# A nanobody against an HPt domain-containing protein

The target, an HPt domain-containing protein from Paracoccaceae: MNVMQHSDIIARKIAEIRPRFLAELSVRLDRFDVLRDQIDTVADPGPLLDELMQGAHRNSGLAATLGFHELGQLSHRAELAIRDHRATARPRPTSDLLDLIDDLLGEMALILQD

The starting nanobody, numbered sequentially along its chain: QVQLVESGGGSVQAGGSLRLSCAASGSTSRIRYMAWFRQAPGKGREGVAVIRYNGDYADAVKGRFTISQDNAKNTLYLQMNSLKPEDTAMYYCAASTEYPSSGLEKLQLLMSYWGQGTQVTVSS

Here is the predicted structure of the unmutated complex.
Amino acid sequence: MNVMQHSDIIARKIAEIRPRFLAELSVRLDRFDVLRDQIDTVADPGPLLDELMQGAHRNSGLAATLGFHELGQLSHRAELAIRDHRATARPRPTSDLLDLIDDLLGEMALILQD
Amino acid sequence: QVQLVESGGGSVQAGGSLRLSCAASGSTSRIRYMAWFRQAPGKGREGVAVIRYNGDYADAVKGRFTISQDNAKNTLYLQMNSLKPEDTAMYYCAASTEYPSSGLEKLQLLMSYWGQGTQVTVSS
């Protein structure tokens, strides 16, 4: 298999995956907005944070391949920070964690304005 | 639809202070964040401050400007101290229905609503 044929296969895969990734990202951002609003008011935000963590994990799987490097980095950082928070006994996220989650939601929104 | 109305602009000598206000009215329930921007004559619009848990300010105004908000009244404030001639600009209030991104430069792209602006003029 020559280099030009291999690169054509990769480009076609990206063209197939990108629209679906963006459609899923849009749905996920809508859900993330609801979760983020609820974190401010509920007594135990743990389950909401768990759902955010799962969605962030899904963002990072294809982000770099599709050229969304900042999204990938923010998604990974948010996932790890939520995991670390959930390992503590504290129910309330810190301001630094909330800022990181907000940075992630903002990056998702910026990508989807395209 | 949301309307944003700035007030508190004016002329002041260098070293002086001004307090800007921005009243939001209309369908404000979906506003997530508000911020201040400014535009000097012949320049691009730039972010000045956004209110977060850890407040973000442009480097040029850190330590001199303070952003604050009265959530009950949907009012955003900018306290401007130690004003310099370089601060002369039209100041705009803006509001977003999205959560903010990192960086004041990207934040402009997320803004859904803009006020008409209020002029601040700082004489040397």

Every structure here was computed, and the effect of each edit was inferred from those predictions rather than measured.

## The CDR2 and CDR3 loops

Let's begin with N54D, a variant predicted to bind less strongly than the starting design. The binder's Asn54, in CDR2, had hydrogen-bonded to the target's Asp96 and Asp99. With aspartate there, the complex could not be placed reliably. Presumably, swapping a hydrogen-bond donor for a negative charge suited those two acids poorly. The starting design remained the running best.

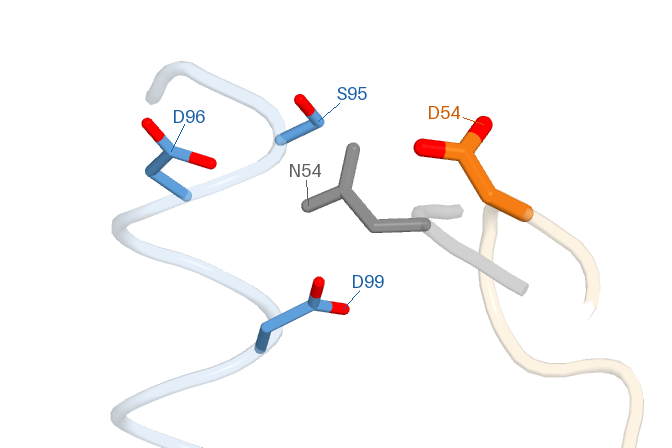
N54D laid onto the earlier pose, with the old side chain in gray, the new one in orange, and the target's Ser95, Asp96 and Asp99 in blue. These views use one predicted model apiece and draw its polar contacts as dashes; the description keeps to bonds found in a majority of the models.

With S101G, predicted affinity went up. Ser101, in the binder's CDR3, had rested against the target's Gly106. Glycine only grazed that stretch of helix, while the binder's Tyr53 gained a backbone hydrogen bond to the target's Asp99. Removing the side chain may have let the loop settle more comfortably. This variant became the running best.

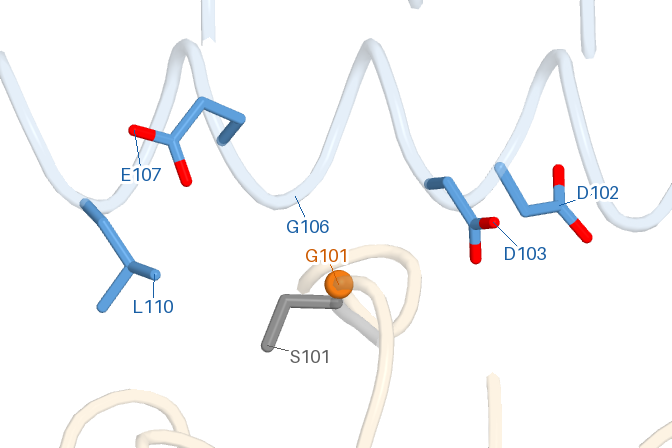
S101G beside the target's Asp102, Asp103 and Gly106.

For Y53G/E98R, predicted binding to the target was higher. The binder's Tyr53 had hydrogen-bonded to the target's Arg36 and Asp99 and lain against Ser95 and Leu98, and glycine gave up nearly all of that. In CDR3, Glu98 had sat near a like charge, the target's Asp33, whereas arginine formed salt bridges with Asp30 and Asp33 and touched Leu29. Relief of that repulsion may have helped, although we cannot separate the two edits. Both were carried forward.

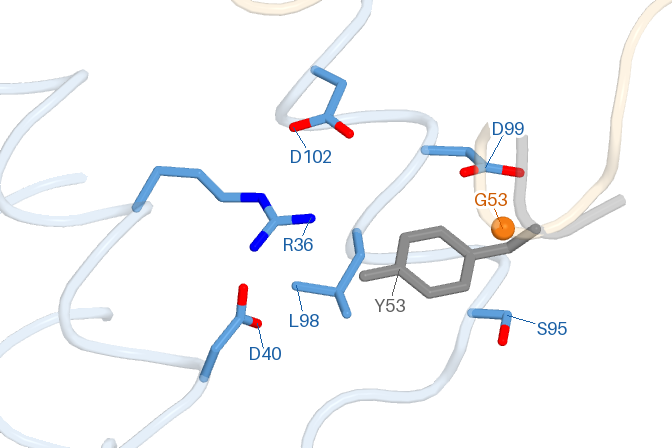
Y53G near the target's Arg36, Ser95, Leu98 and Asp99.

The T28I/P100M variant was predicted to bind more strongly. Position 28, in CDR1, made no lasting contact before or after. Pro100 had leaned on the target's Asp102, but methionine reached Leu29, Leu105, Gly106 and Ala109, and the binder's Gly101 gained a backbone-to-backbone hydrogen bond with Asp102. A flexible, greasy side chain on a nonpolar patch is an appealing explanation, though it was not tested alone. Both edits joined the running best.

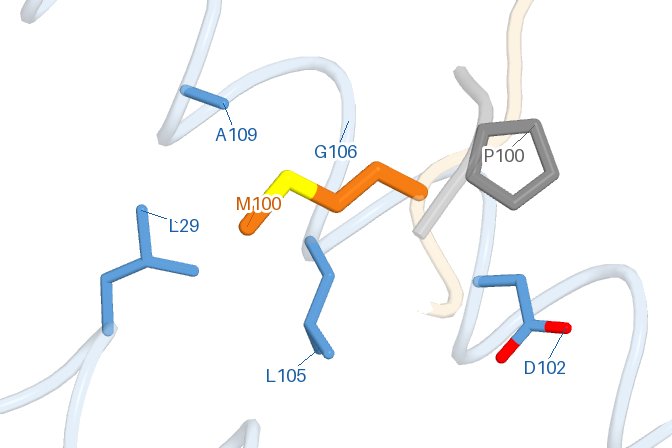
P100M among the target's Leu29, Leu105, Gly106 and Ala109.

## Binder position 52 and the CDR3 contacts

With R52G/M100G, predicted affinity fell sharply. The binder's Arg52, in CDR2, had lain against the target's Asp99 and formed a salt bridge with Asp103, and glycine did neither. Gly100, meanwhile, left the nonpolar patch largely uncovered. Either loss could have been costly, and neither edit was kept.

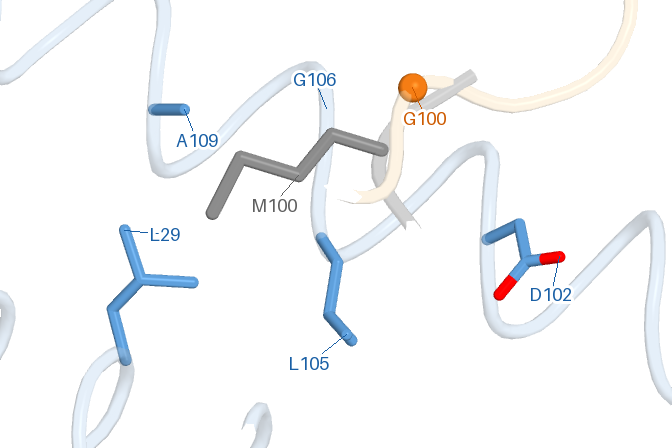
M100G with the target's Leu29, Leu105 and Ala109.

For R32E/R52L, predicted binding was much lower. Arg32, in the binder's CDR1, had paired with the target's Asp37, just as Arg52 had with Asp103. No dependable pose emerged, so we have no new contacts to inspect. Still, replacing two positive charges with an acid and a hydrocarbon looked like a poor match for so acidic a surface. The running best stood.

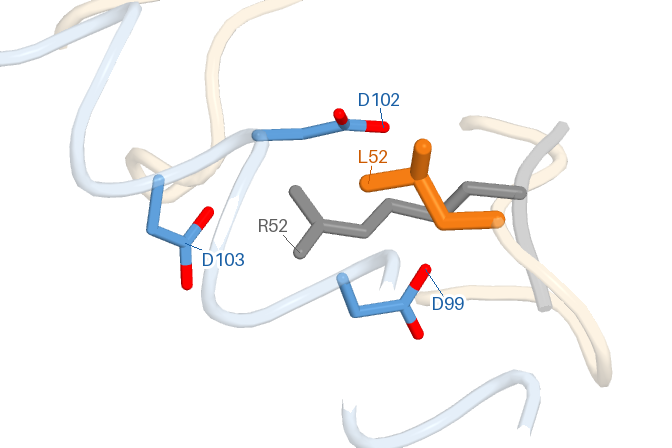
R52L laid onto the earlier pose, near the target's Asp99, Asp102 and Asp103.

The R52S/M100G variant was expected to bind far less strongly. Serine can form hydrogen bonds, but it is short and uncharged, and at binder position 52 it made no sustained contact. Gly100 again merely brushed the target. The binder's Lys106 picked up a salt bridge with the target's Glu107, apparently too little compensation, and the variant was dropped.

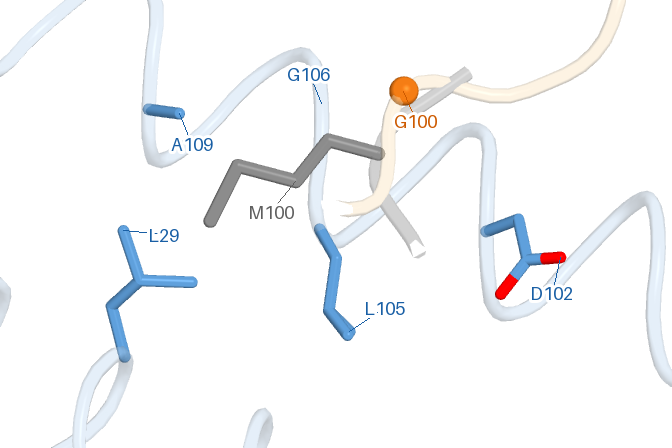
M100G beside the target's Leu29, Asp102, Leu105 and Gly106.

With R52Q/K106R, predicted affinity was down. The binder's Gln52 lost hold of the target. In CDR3, Lys106 had rested on the target's Leu110, while its arginine replacement formed salt bridges with Asp103 and Glu107. Notice that this decline was milder than the preceding ones. Perhaps Arg106 partly made up for the missing charge at Asp103, but neither edit was isolated here, and neither was retained.

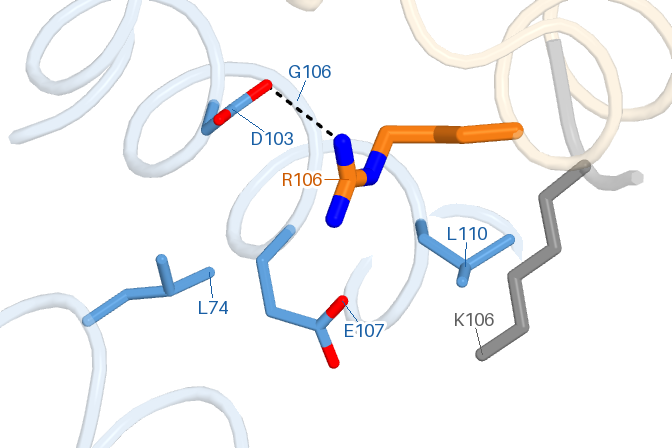
K106R near the target's Asp103, Glu107 and Leu110.

## Loop residues at and behind the contact surface

For M111I, predicted binding to the target was much lower. Neither side chain at this CDR3 position touched the target consistently, so direct contacts did not explain the result. Elsewhere, the binder's Met100 lost the target's Leu29, and its Tyr99 traded a hydrogen bond to Asp40 for one to Asp37. Branched isoleucine may have altered how the loop was supported. Met111 stayed.

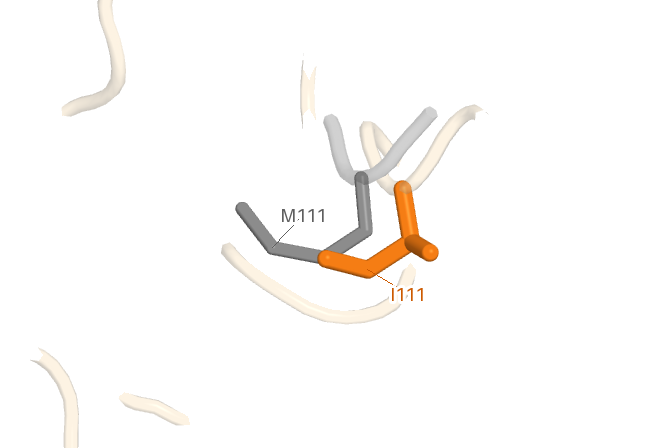
M111I, with no target residue close enough to be drawn.

The G53L variant was predicted to bind far less strongly. The binder's Gly53 had lightly touched the target's Ser95 and Asp99. Leucine found no stable contact, and neighbouring Arg52 lost its salt bridge to Asp103. Since tyrosine had once fitted here, size alone seems an incomplete explanation; leucine may have disturbed CDR2 while offering no polar group in return. Glycine was retained.

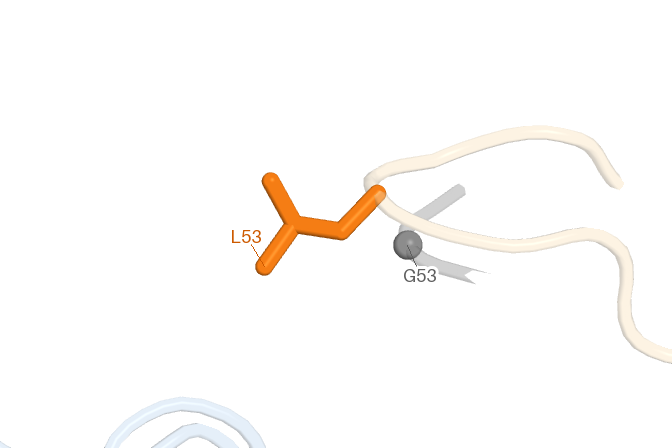
G53L with the old binder laid onto the new pose and no target residue near enough to show.

With R52K, predicted affinity dropped steeply. The binder kept its positive charge, yet lysine paired with the target's Asp102, giving up arginine's contacts with Asp99 and Asp103. That suggests charge alone was insufficient, and that arginine's reach and broad, flat guanidinium group mattered. The running best was unchanged.

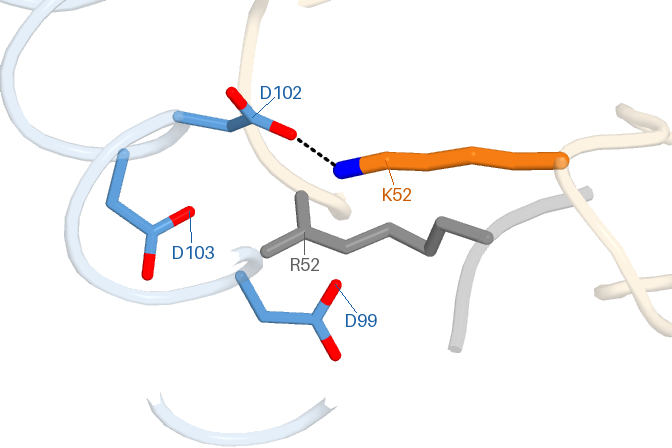
R52K beside the target's Asp99, Asp102 and Asp103.

For G101R, predicted binding was far lower. The binder's Arg101 preserved the backbone hydrogen bond to the target's Asp102, lay against Asp99, Asp102 and Asp103, and added a salt bridge with Asp99. However, the binder's Tyr99 came away from Asp102, and its Met100 from Gly106. The long side chain may have crowded its neighbours, which fits the earlier preference for glycine over serine. It was not adopted.

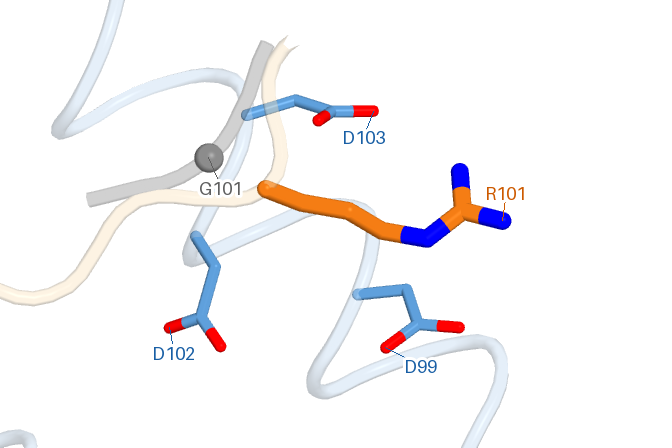
G101R against the target's Asp99, Asp102 and Asp103.

The S102G variant was expected to bind much less strongly. Ser102, in the binder's CDR3, had only skimmed the target's Asp103 and Leu110. Glycine gained a backbone hydrogen bond to Asp103, but the binder's Arg52 lost its salt bridge to that same residue. A second consecutive glycine may have loosened the loop, so serine's value could have been structural. Serine stayed.

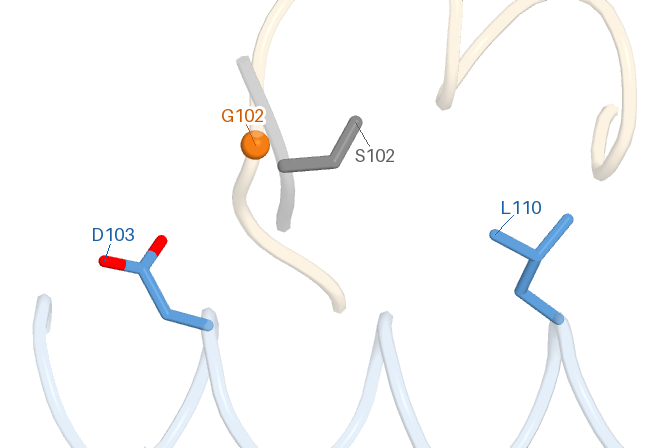
S102G near the target's Asp103 and Leu110.

With R52A, predicted affinity was sharply down. Alanine's methyl group maintained neither the contact with the target's Asp99 nor the salt bridge with Asp103. Because this edit came alone, it showed that losing the binder's Arg52 was enough for a large predicted penalty, even with Met100 intact. Arginine remained in the running best.

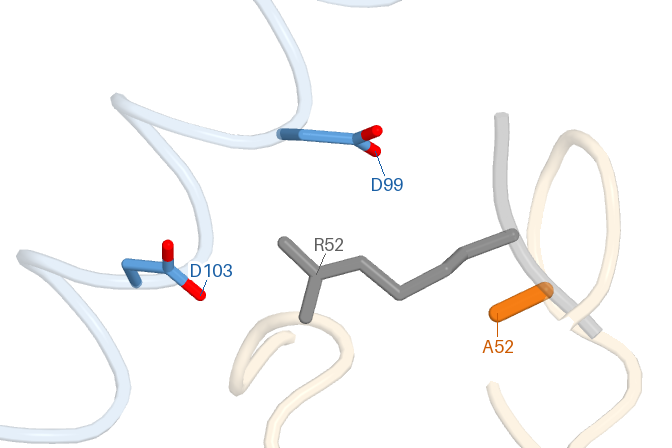
R52A with the target's Asp99 and Asp103.

## Around the target's Asp33, Asp99 and Asp102

For R98S, predicted binding to the target was higher. The binder's Arg98 had formed a salt bridge with the target's Asp33, which serine scarcely touched. Over in CDR2, however, Gly53 and Asn54 gained backbone hydrogen bonds to the target's Asp99, and Asn54 regained its bond to Asp96. A small, neutral residue may have avoided glutamate's repulsion while letting the binder seat better than arginine allowed. This variant became the running best.

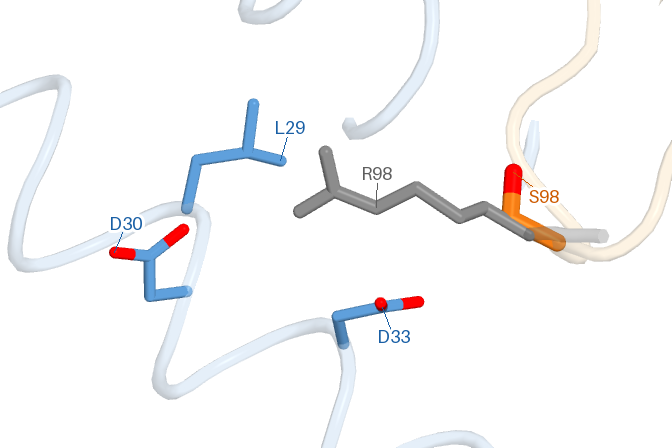
R98S near the target's Leu29, Asp30 and Asp33.

The D56Y/S98R variant was predicted to bind far less strongly. Binder position 56, in CDR2, had no persistent contact as either residue, while Arg98 bridged to the target's Asp30 and Asp33. The pose shifted: the binder's Arg52 left Asp103 for Asp99 and Asp102, and the hydrogen bonds from Gly53 to Asp99 and Asn54 to Asp96 disappeared. Restoring arginine reversed the previous gain, but tyrosine may have contributed too. Both edits were discarded.

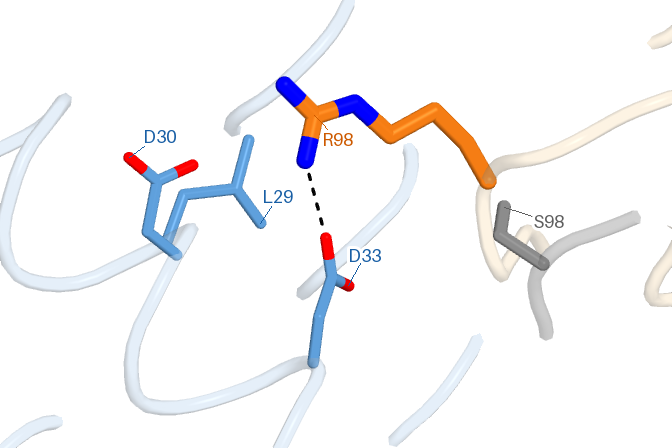
S98R beside the target's Leu29, Asp30 and Asp33.

With Y33R/D56Y, predicted affinity fell a long way. The binder's Tyr33, in CDR1, had made no regular contact in the running best. Arginine there paired with the target's Asp102 but also approached its positively charged Arg36, while the binder's Tyr56 hydrogen-bonded to Asp99. Again the pose moved, breaking the same CDR2 interactions. That casts suspicion on the shared D56Y edit, although it never appeared alone. The running best held.

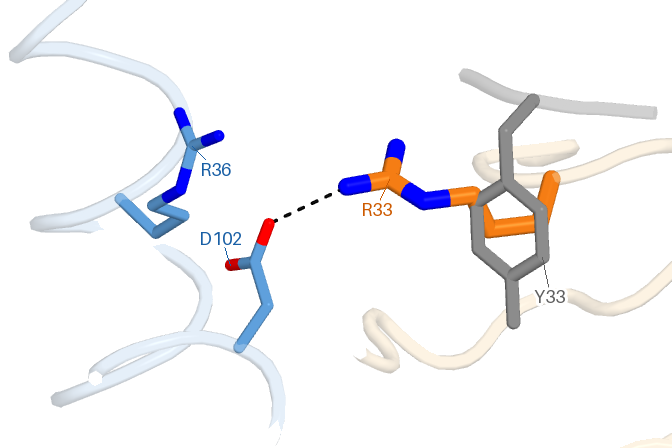
Y33R with the target's Arg36 and Asp102.

## The interface as a whole

The best design overall was the R98S variant, which differed from the start by T28I/Y53G/E98S/P100M/S101G. It was predicted to bind far more strongly than the starting nanobody, with a confidently modelled interface.

Its sequence: QVQLVESGGGSVQAGGSLRLSCAASGSISRIRYMAWFRQAPGKGREGVAVIRGNGDYADAVKGRFTISQDNAKNTLYLQMNSLKPEDTAMYYCAASTSYMGSGLEKLQLLMSYWGQGTQVTVSS

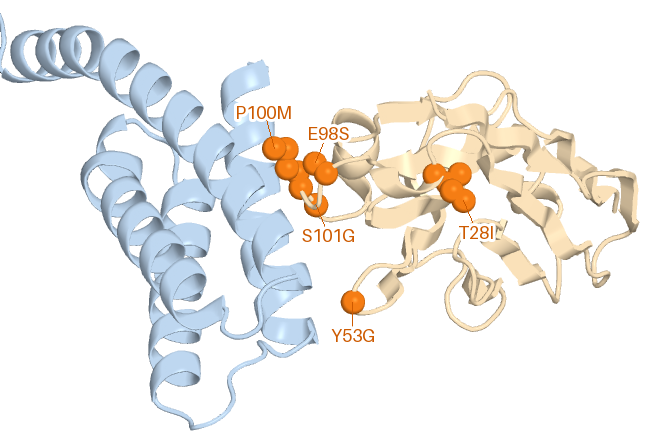
The final complex, with the target in pale blue, the binder in pale orange, and the side chains that differ from the start as orange spheres.

So what did this target want? Along its acidic helical face, the predictions favored arginine at binder position 52, paired with Asp103; even lysine was no substitute. They favored Gly53 and the neutral amide of Asn54 hydrogen-bonding to Asp99, with Asn54 also reaching Asp96. The binder's Arg32 paired with the target's Asp37, though its contribution was never isolated.

In CDR3, the preferred designs placed aromatic Tyr99 against the target's Arg36, Asp37 and Asp102, with a hydrogen bond to Asp40, and hydrophobic Met100 against Leu29 and Leu105. Gly101 offered its backbone to Asp102, and small, neutral Ser98 suited the position near Asp33. The binder's Lys106, Leu109 and Leu110 gathered around the target's Leu110.

The predictions argued against an acid at binder position 54, leucine at 53, bulk at 101 and, less certainly, tyrosine at 56. They also favored leaving Ser102 and Met111 alone despite their scant contacts. Above all, they favored keeping the CDR2 and CDR3 contacts intact over adding salt bridges, even on a target this acidic.